The target, a VCBS repeat-containing protein from Bacteroidota: MRKIYHAGLYLLTLLCSLSAYSQGQVKMTNLDTSNLSKEIKFTGKIKTAVRWADRSGAHIVITTETGETKSENAPSDDCRDAALYAYHYIVHKDSTYLIWKVHDFIKACPVDIEANFIKNTFQVTDLNNDGVAEVWLMYKTACHGDVSPCDMKIIMYQGQQKYAMRGQNKVQISEKEFYGGDYKYDKAFADGPEEFLEFAKKLWNKNIMQTWGE

The starting design, a 68-residue minibinder: MSEEVRRAVEEYERLVDERVREVRNKEQKRELAKEARERRKELPREFGGGLFFYDLGYFAYERIRAAQ

This is the structural model for those sequences.
């Protein structure tokens, strides 16, 4: 009798702890892309695919990259294009809704091209605990034949509200000299919750350095 | 620019100029442009100061574009 009650108490305590652990955070999982609904449309090769649920329904975010493709109608035979996308869908009952789309690109680049999401920077948060997730995207674009910085962006959506931080990543030009790394942020960040801007600044600074071959 | 980086840059430039003289048609231009891009990926990129202001990509592009 008492041993059974102690076992029941441990199980209940464990369940309560798991419940408390999940509070105040967006609990997302990787989406199985082999079984996507036909209503989920995208261009390019999937880089990230996640889902979560909240009061507004089931959320899906997909990021994609096209890689380098041959430019059409370019001034040189060897010009390349590259693009990246992000899509936010909500699935409610039998309907699928596109909430927002990000599209950025380089066209007709005769030299080295980059259009990539930055590794390990995709996040879904609820920093102000209002039950509306913040979706964080960080990516770089460039057409450069040297070691000059890429254009770099943090784009965040909370619902349909866009927040943007834009600038250049940072390159090392000598043992102790660096170039780039500056940014500006939009009015949405300036007027929005301070924790959103603080998160963006930390994300930028943690991932500020240009990497090659990724 | 370190001597290692300088040597690598000079070898790259020499290769491009040598190969450009062998180009006879548009197909060969395209293949050389692709090779030039792939070889740039192997070059040192960390330091050298001069690499920031010295655009090897456009160096190769201009040489190959002018080949005929």
């Amino acid at each position: 009798m008492r041993k059974i009650y102690h076992a029941g108490l441990y199980l209940l305590t464990l369940l309560c702890s798991l419940s408390a652990y999940s509070q105040g955070q967006v609990k997302m999982t990787n989406l199985d892309t082999s079984n996507l609904s036909k209503e989920i449309k995208f261009t390019g090769k999937i880089k990230t695919a996640v889902r979560w649920a909240d009061r507004s329904g089931a959320h899906i975010v997909i990021t994609t990259e096209t890689g380098e493709t041959k430019s059409e109608n370019a001034p040189s035979d060897d010009c390349r294009d590259a693009a990246l996308y992000a899509y936010h869908y909500i699935v409610h009952k039998d309907s699928t809704y596109l909430i927002w789309k990000v599209h950025d690109f380089i066209k007709a680049c005769p030299v080295d091209i980059e259009a990539n999401f930055i590794k390990n920077t995709f996040q879904v948060t609820d920093l102000n605990n209002d039950g509306v997730a913040e979706v964080w995207l960080m990516y770089k674009t460039a057409c450069h034949g040297d070691v000059s910085p890429c254009d770099m962006k943090i784009i965040m959506y909370q619902g349909q509200q866009k927040y943007a931080m834009r600038g250049q990543n940072k390159v090392q030009i000598s043992e102790k000299e660096f170039y780039g790394g500056d940014y500006k942020y939009d009015k949405a960040f300036a007027d929005g919750p301070e924790e959103f801007l603080e998160f963006a600044k930390k994300l930028w600074n943690k991932n500020i350095m240009q990497t090659w071959g990724e | 620019m370190s001597e290692e980086v300088r040597r690598a840059v000079e070898e790259y430039e020499r290769l491009v100029d040598e190969r450009v003289r062998e180009v006879r048609n548009k197909e060969q231009k395209r293949e050389l442009a692709k090779e030039a891009r792939e070889r740039r990926k192997e070059l040192p990129r960390e330091f050298g100061g001069g690499l920031f202001f010295y655009d090897l990509g456009y160096f190769a592009y201009e040489r190959i574009r002018a080949a005929q």

The site consisted mostly of loops, with acidic side chains (D77, D78, D112, D146) alongside nonpolar ones (P110, V111, V147, I173, W212). The binder met it with its second and third helices and the loop between them. Helix 2 supplied salt bridges, while the loop and helix 3 supplied aromatic packing and backbone hydrogen bonds. All structures and effects described here were computed and assessed at the interface, not measured. Each design was compared with its parent, the best design up to that point.

For the E46->L variant, the predicted strength of binding shrank sharply. E46, in binder helix 2, had made no steady contact with the target, yet with leucine there the binder could not be placed reliably. The contacts did not explain this loss.

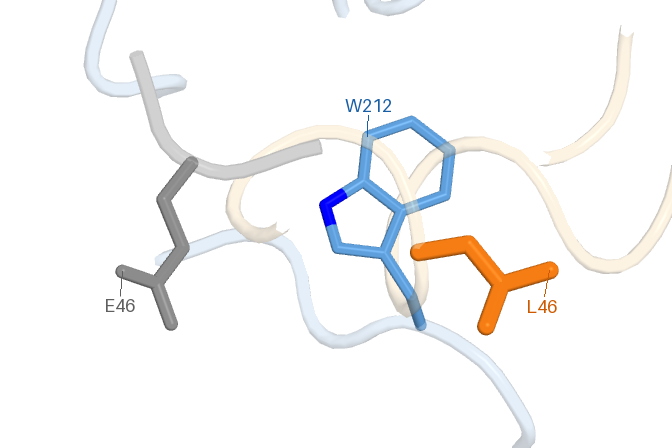
E46->L near target W212, with the old side chain in gray, the new one in orange and the target in blue. Here and below, any dashes link polar atoms that lie close in one sampled model; the text goes by what most predictions agree on, which may be fewer bonds.

The R37->W variant's computed affinity for the target decreased greatly. In the parent, R37 reached from helix 2 to form a salt bridge with target D78, although it also lay near the like-charged target R80. The variant had no dependable bound structure. Tryptophan is bulky and neutral, and removing the repulsion apparently did not repay the loss of the ion pair.

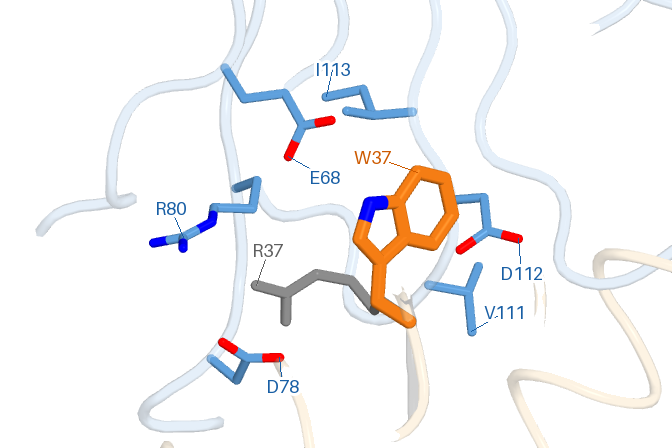
R37->W among target residues including D78, R80, V111 and D112.

The edit F52->R was predicted to leave the interaction with the target about as it was. F52, in the binder's loop, had rested against target V147, S148, I173 and Y179. Arginine kept none of these contacts, while elsewhere binder R30 came to lie against target D77. Either the ring contributed less than its packing suggested or the new contact compensated. The edit was not kept.

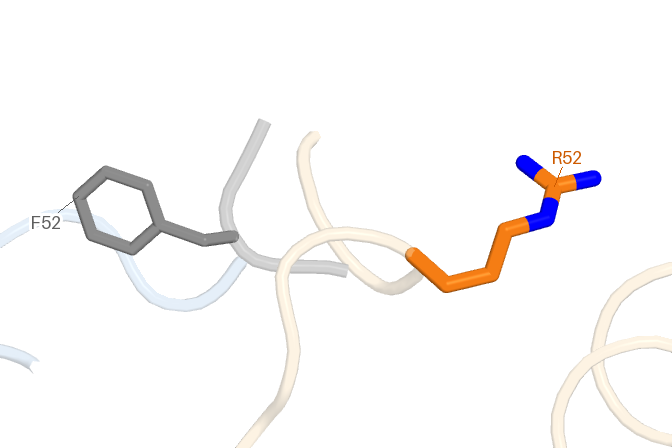
F52->R, with no target residue close enough to be drawn.

Grafting L56->S onto the parent greatly loosened its modelled grip on the target. L56, at the start of binder helix 3, had only grazed target G145, but the small, polar serine left the complex poorly defined. So light a contact hardly accounted for the effect, which suggested a role for leucine in shaping the binder itself.

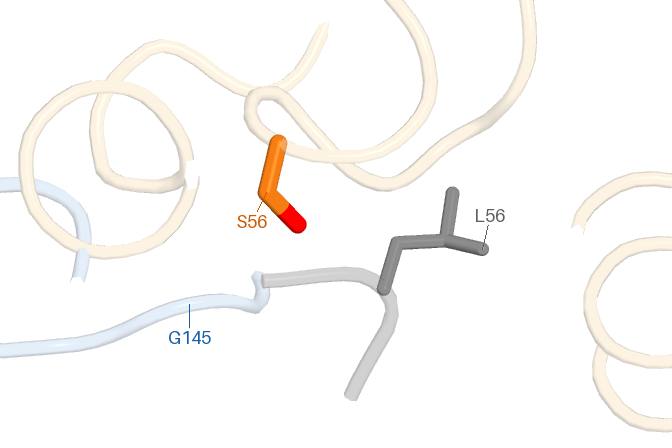
L56->S beside target G145.

The predicted binding outlook for L56->K was strongly negative. Lysine offered a long aliphatic stem and a positive charge that might have suited an acidic site, but no credible binding mode emerged. Leucine's only target neighbor had been G145, which has no side chain to pair with a charge.

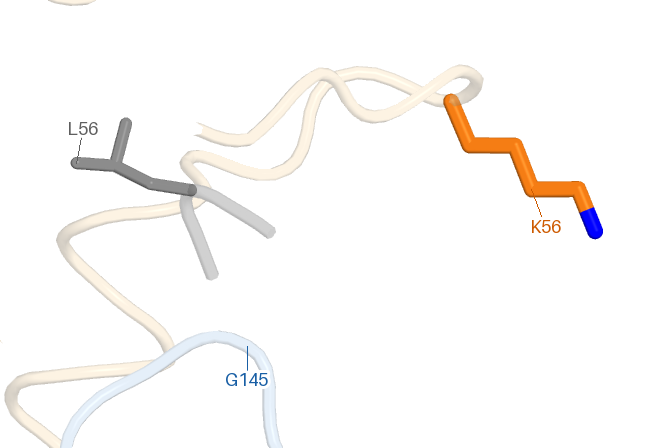
L56->K beside target G145.

For the L56->F variant, the computed strength of binding fell. Phenylalanine kept the position near target G145 hydrophobic and cost less than serine or lysine, although the binder's placement was again uncertain. Nonpolar character seemed to be part of the requirement, with leucine's size or branched shape perhaps supplying the rest.

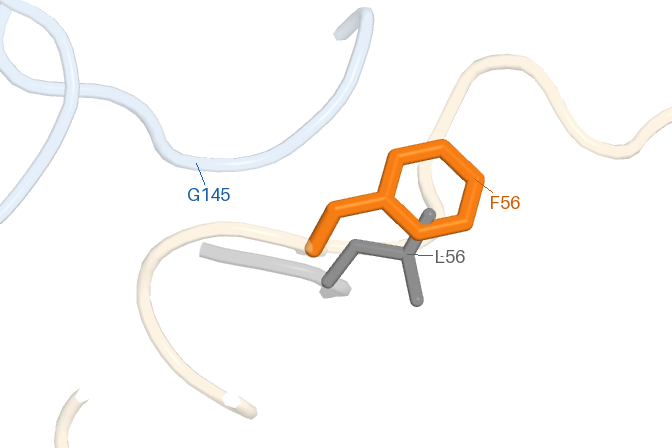
L56->F beside target G145.

The G57->D variant's predicted affinity decreased. G57, in binder helix 3, had shared a backbone hydrogen bond with target G145, and the variant gave no trustworthy complex. Two glycines can bring their main chains very close. Aspartate probably crowded that approach, and it also carried negative charge toward target D112.

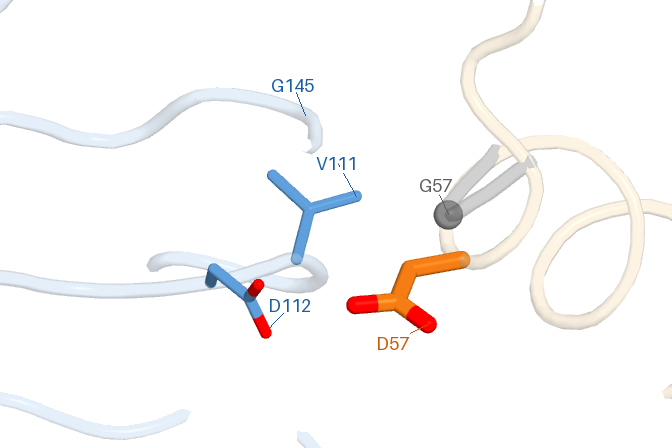
G57->D with target V111, D112 and G145.

The edit R37->E weakened the modelled interaction. Reversing the charge removed the binder's salt bridge to target D78 and left the bound arrangement in doubt. The penalty was smaller than with tryptophan, possibly because glutamate is slimmer or could be accommodated by target R80. Both results pointed to a preference for a positive partner opposite target D78.

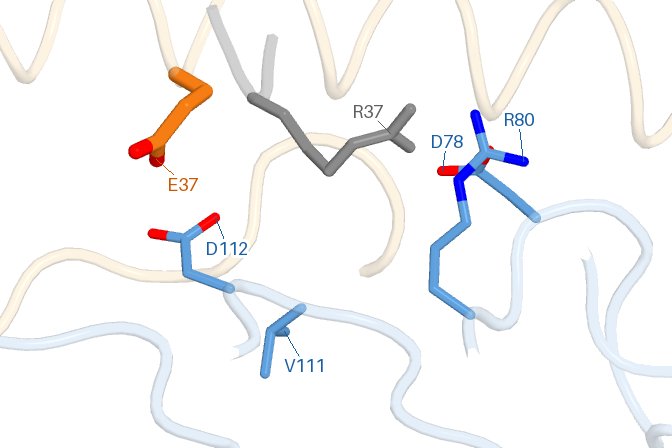
R37->E with target D78, R80, V111 and D112.

Introducing R45->L into the parent loosened its predicted grip. R45, in binder helix 2, had lain against target W212, whereas the leucine variant could not be positioned with confidence. An indole ring can favor arginine's flat, cationic head, and a shorter hydrocarbon was apparently no substitute.

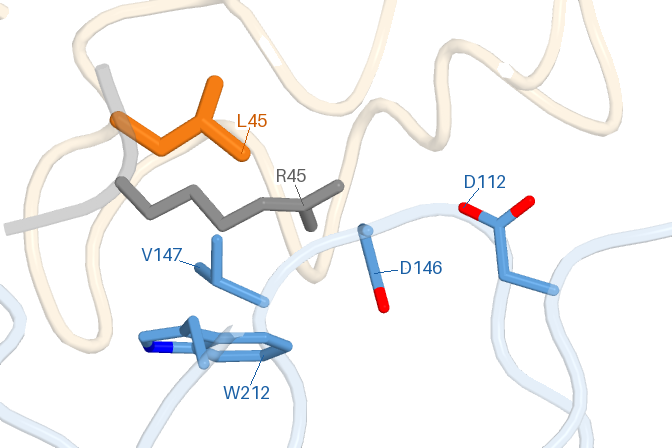
R45->L with target D112, D146, V147 and W212.

For L56->N, the computed binding outlook was strongly negative. Asparagine is close to leucine in size but polar, and the light touch on target G145 gave way to an unresolved complex. Serine, lysine and asparagine had all fared worse than phenylalanine, reinforcing the inference that this binder position needed a hydrophobic side chain.

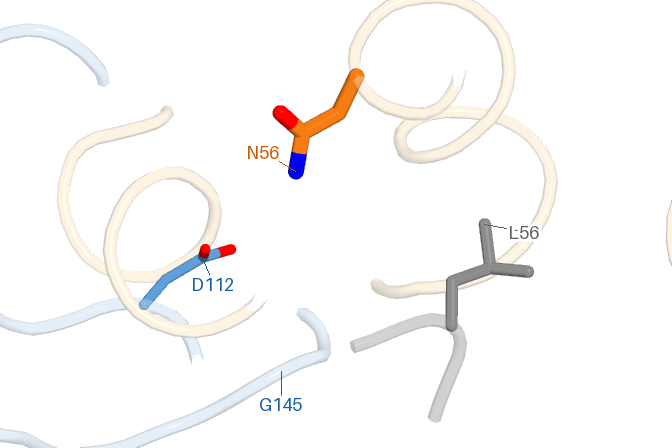
L56->N with target D112 and G145.

For the D55->S variant, the expected strength of binding dropped steeply. D55, in the binder's loop just before helix 3, had packed against target G145 while sitting near the like-charged target D146. Serine removed that apparent conflict, yet no reliable complex resulted. Aspartate often stabilizes the start of a helix, and such a role, or its packing, may have outweighed the repulsion.

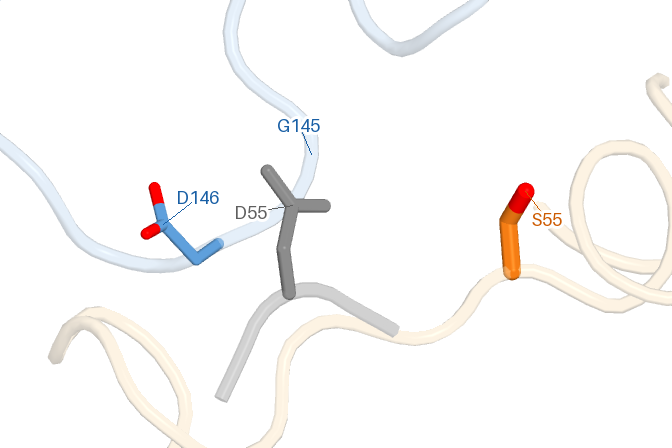
D55->S with target G145 and D146.

The G50->Q variant's predicted affinity for the target increased. G50, in the binder's loop, had made no lasting target contact, and glutamine only brushed target I173. More changed elsewhere. Binder G49 gained a backbone hydrogen bond to target Q172, and binder R30 left the vicinity of the like-charged target K70 to pack against target D77 and form a salt bridge with it. Replacing a flexible glycine may have steadied the loop and adjusted how the whole binder sat. This design became the parent.

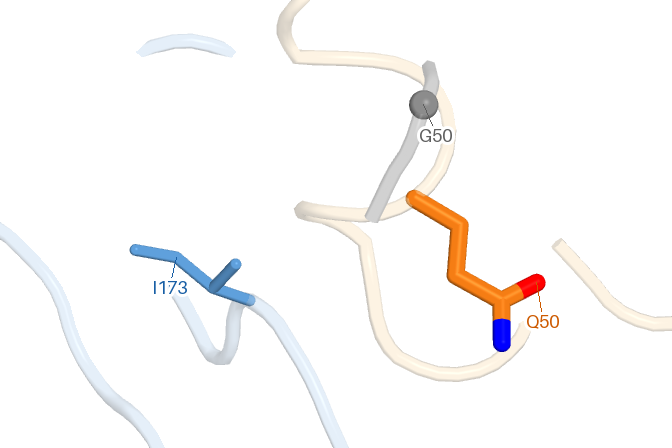
G50->Q beside target I173.

Made in the new parent, R45->E greatly weakened the computed interaction. Arginine's packing against target W212 was lost, with no convincing arrangement in its place. Like leucine earlier, glutamate removed a cation from beside an aromatic ring. It also brought negative charge to an acidic site, which plausibly added to the cost.

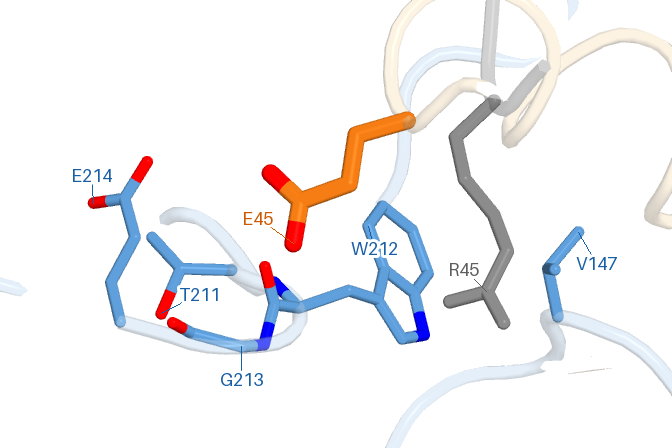
R45->E among target residues including V147, W212, G213 and E214.

Grafting F47->T onto the parent severely loosened its modelled grip. F47, late in binder helix 2, had spread across target Q172, S174 and E175, and with threonine the binder's position became uncertain. The small, branched side chain presumably could not cover the same surface, and its lower helix propensity may also have mattered.

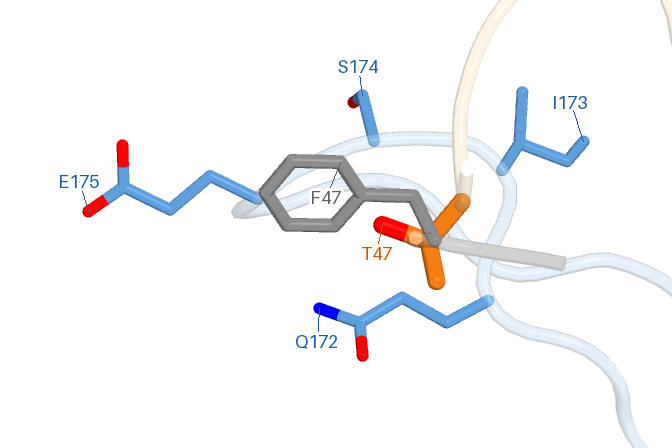
F47->T with target Q172, I173, S174 and E175.

The predicted outlook for binding with D55->L was strongly negative. Leucine kept roughly the bulk that aspartate had presented to target G145 and removed the charge near target D146, but it yielded no well-defined complex. Size alone therefore seemed insufficient at this loop position.

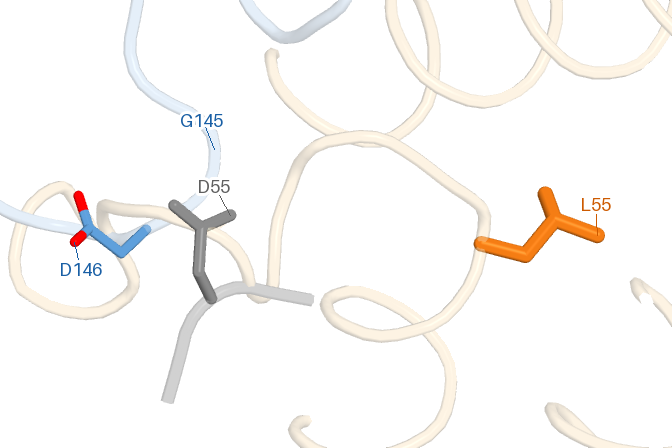
D55->L with target G145 and D146.

For the D55->S variant, this time in the parent carrying Q50, the computed strength of binding again shrank sharply. Aspartate's contact with target G145 was once more replaced by no dependable structure. Losses with both a small polar residue and a hydrophobic one suggested that the carboxylate itself mattered, perhaps by organizing the turn into helix 3.

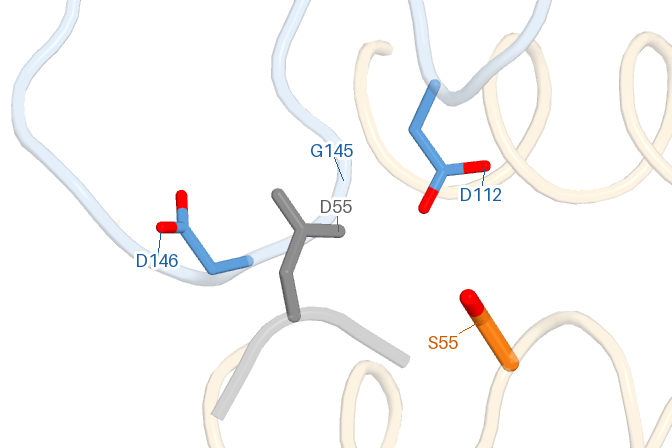
D55->S with target D112, G145 and D146.

The P44->R variant's predicted affinity increased greatly. P44, in binder helix 2, had made no consistent contact with the target. Arginine packed against target D112, V147 and W212, formed a salt bridge with that same D112, and hydrogen-bonded to the backbone of target G145 and D146. This patch combined nonpolar surface, negative charge and backbone acceptors, a good match for arginine's long stem and guanidinium head. Removing proline may also have eased the helix, although no variant separated the two effects.

The neighboring contacts shifted as well. Binder R45 gained packing against target G213, as did binder F52 against target I173. Binder F47 withdrew from target S174 and E175, and binder G49 lost its hydrogen bond to target Q172. The edit was kept.

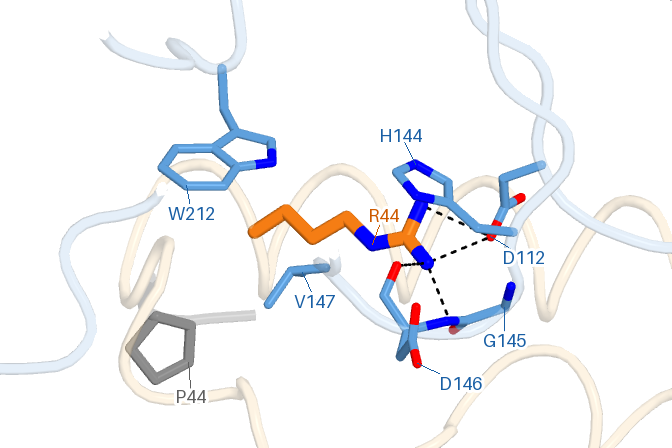
P44->R with target D112, H144, G145, D146, V147 and W212.

The best design overall carried G50->Q/P44->R. Its interface was modelled with confidence, and it was predicted to bind far better than the starting design.

Its sequence: MSEEVRRAVEEYERLVDERVREVRNKEQKRELAKEARERRKELRREFGGQLFFYDLGYFAYERIRAAQ

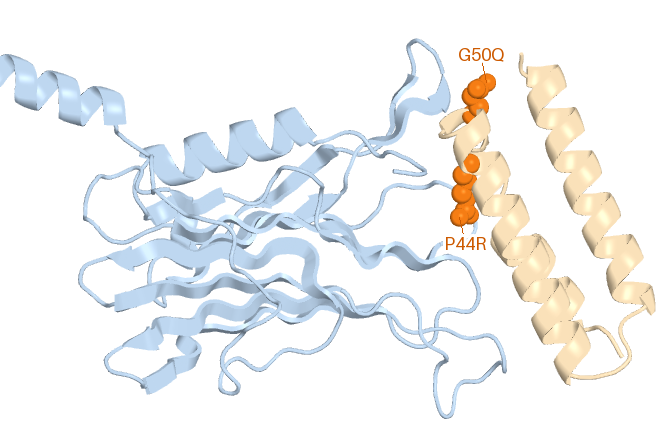
The whole final complex, with the target in pale blue, the binder in pale orange and the side chains changed by G50->Q/P44->R as orange spheres.

Taken together, the predictions favored a binder that met the target's aspartates with arginines along helix 2: binder R30 at target D77, R37 at target D78, and R40 and R44 at target D112. R44 brought the largest gain, engaging charge, backbone and nonpolar surface at once. Arginine was also preferred at binder position 45, near target W212 and G213.

They also favored a close main-chain fit to target G145, which in the final complex was hydrogen-bonded to the backbone of binder L56 and G57. That segment did best with aspartate at 55, leucine at 56 and glycine at 57. Glutamine was preferred to glycine at binder position 50, and phenylalanine to threonine at 47, at least before R44 was introduced. Binder L51, F52, Y58 and Y61 covered the target's nonpolar patches, although only F52 was tested, and it tolerated arginine.

The changes to avoid, by these predictions, were removing the positive charge at binder position 37 or 45, placing a polar or aromatic residue at 56, and putting aspartate at 57. Replacing binder D55 to relieve an apparent repulsion was also costly, as was leucine in place of binder E46, a residue with no steady target contact to lose.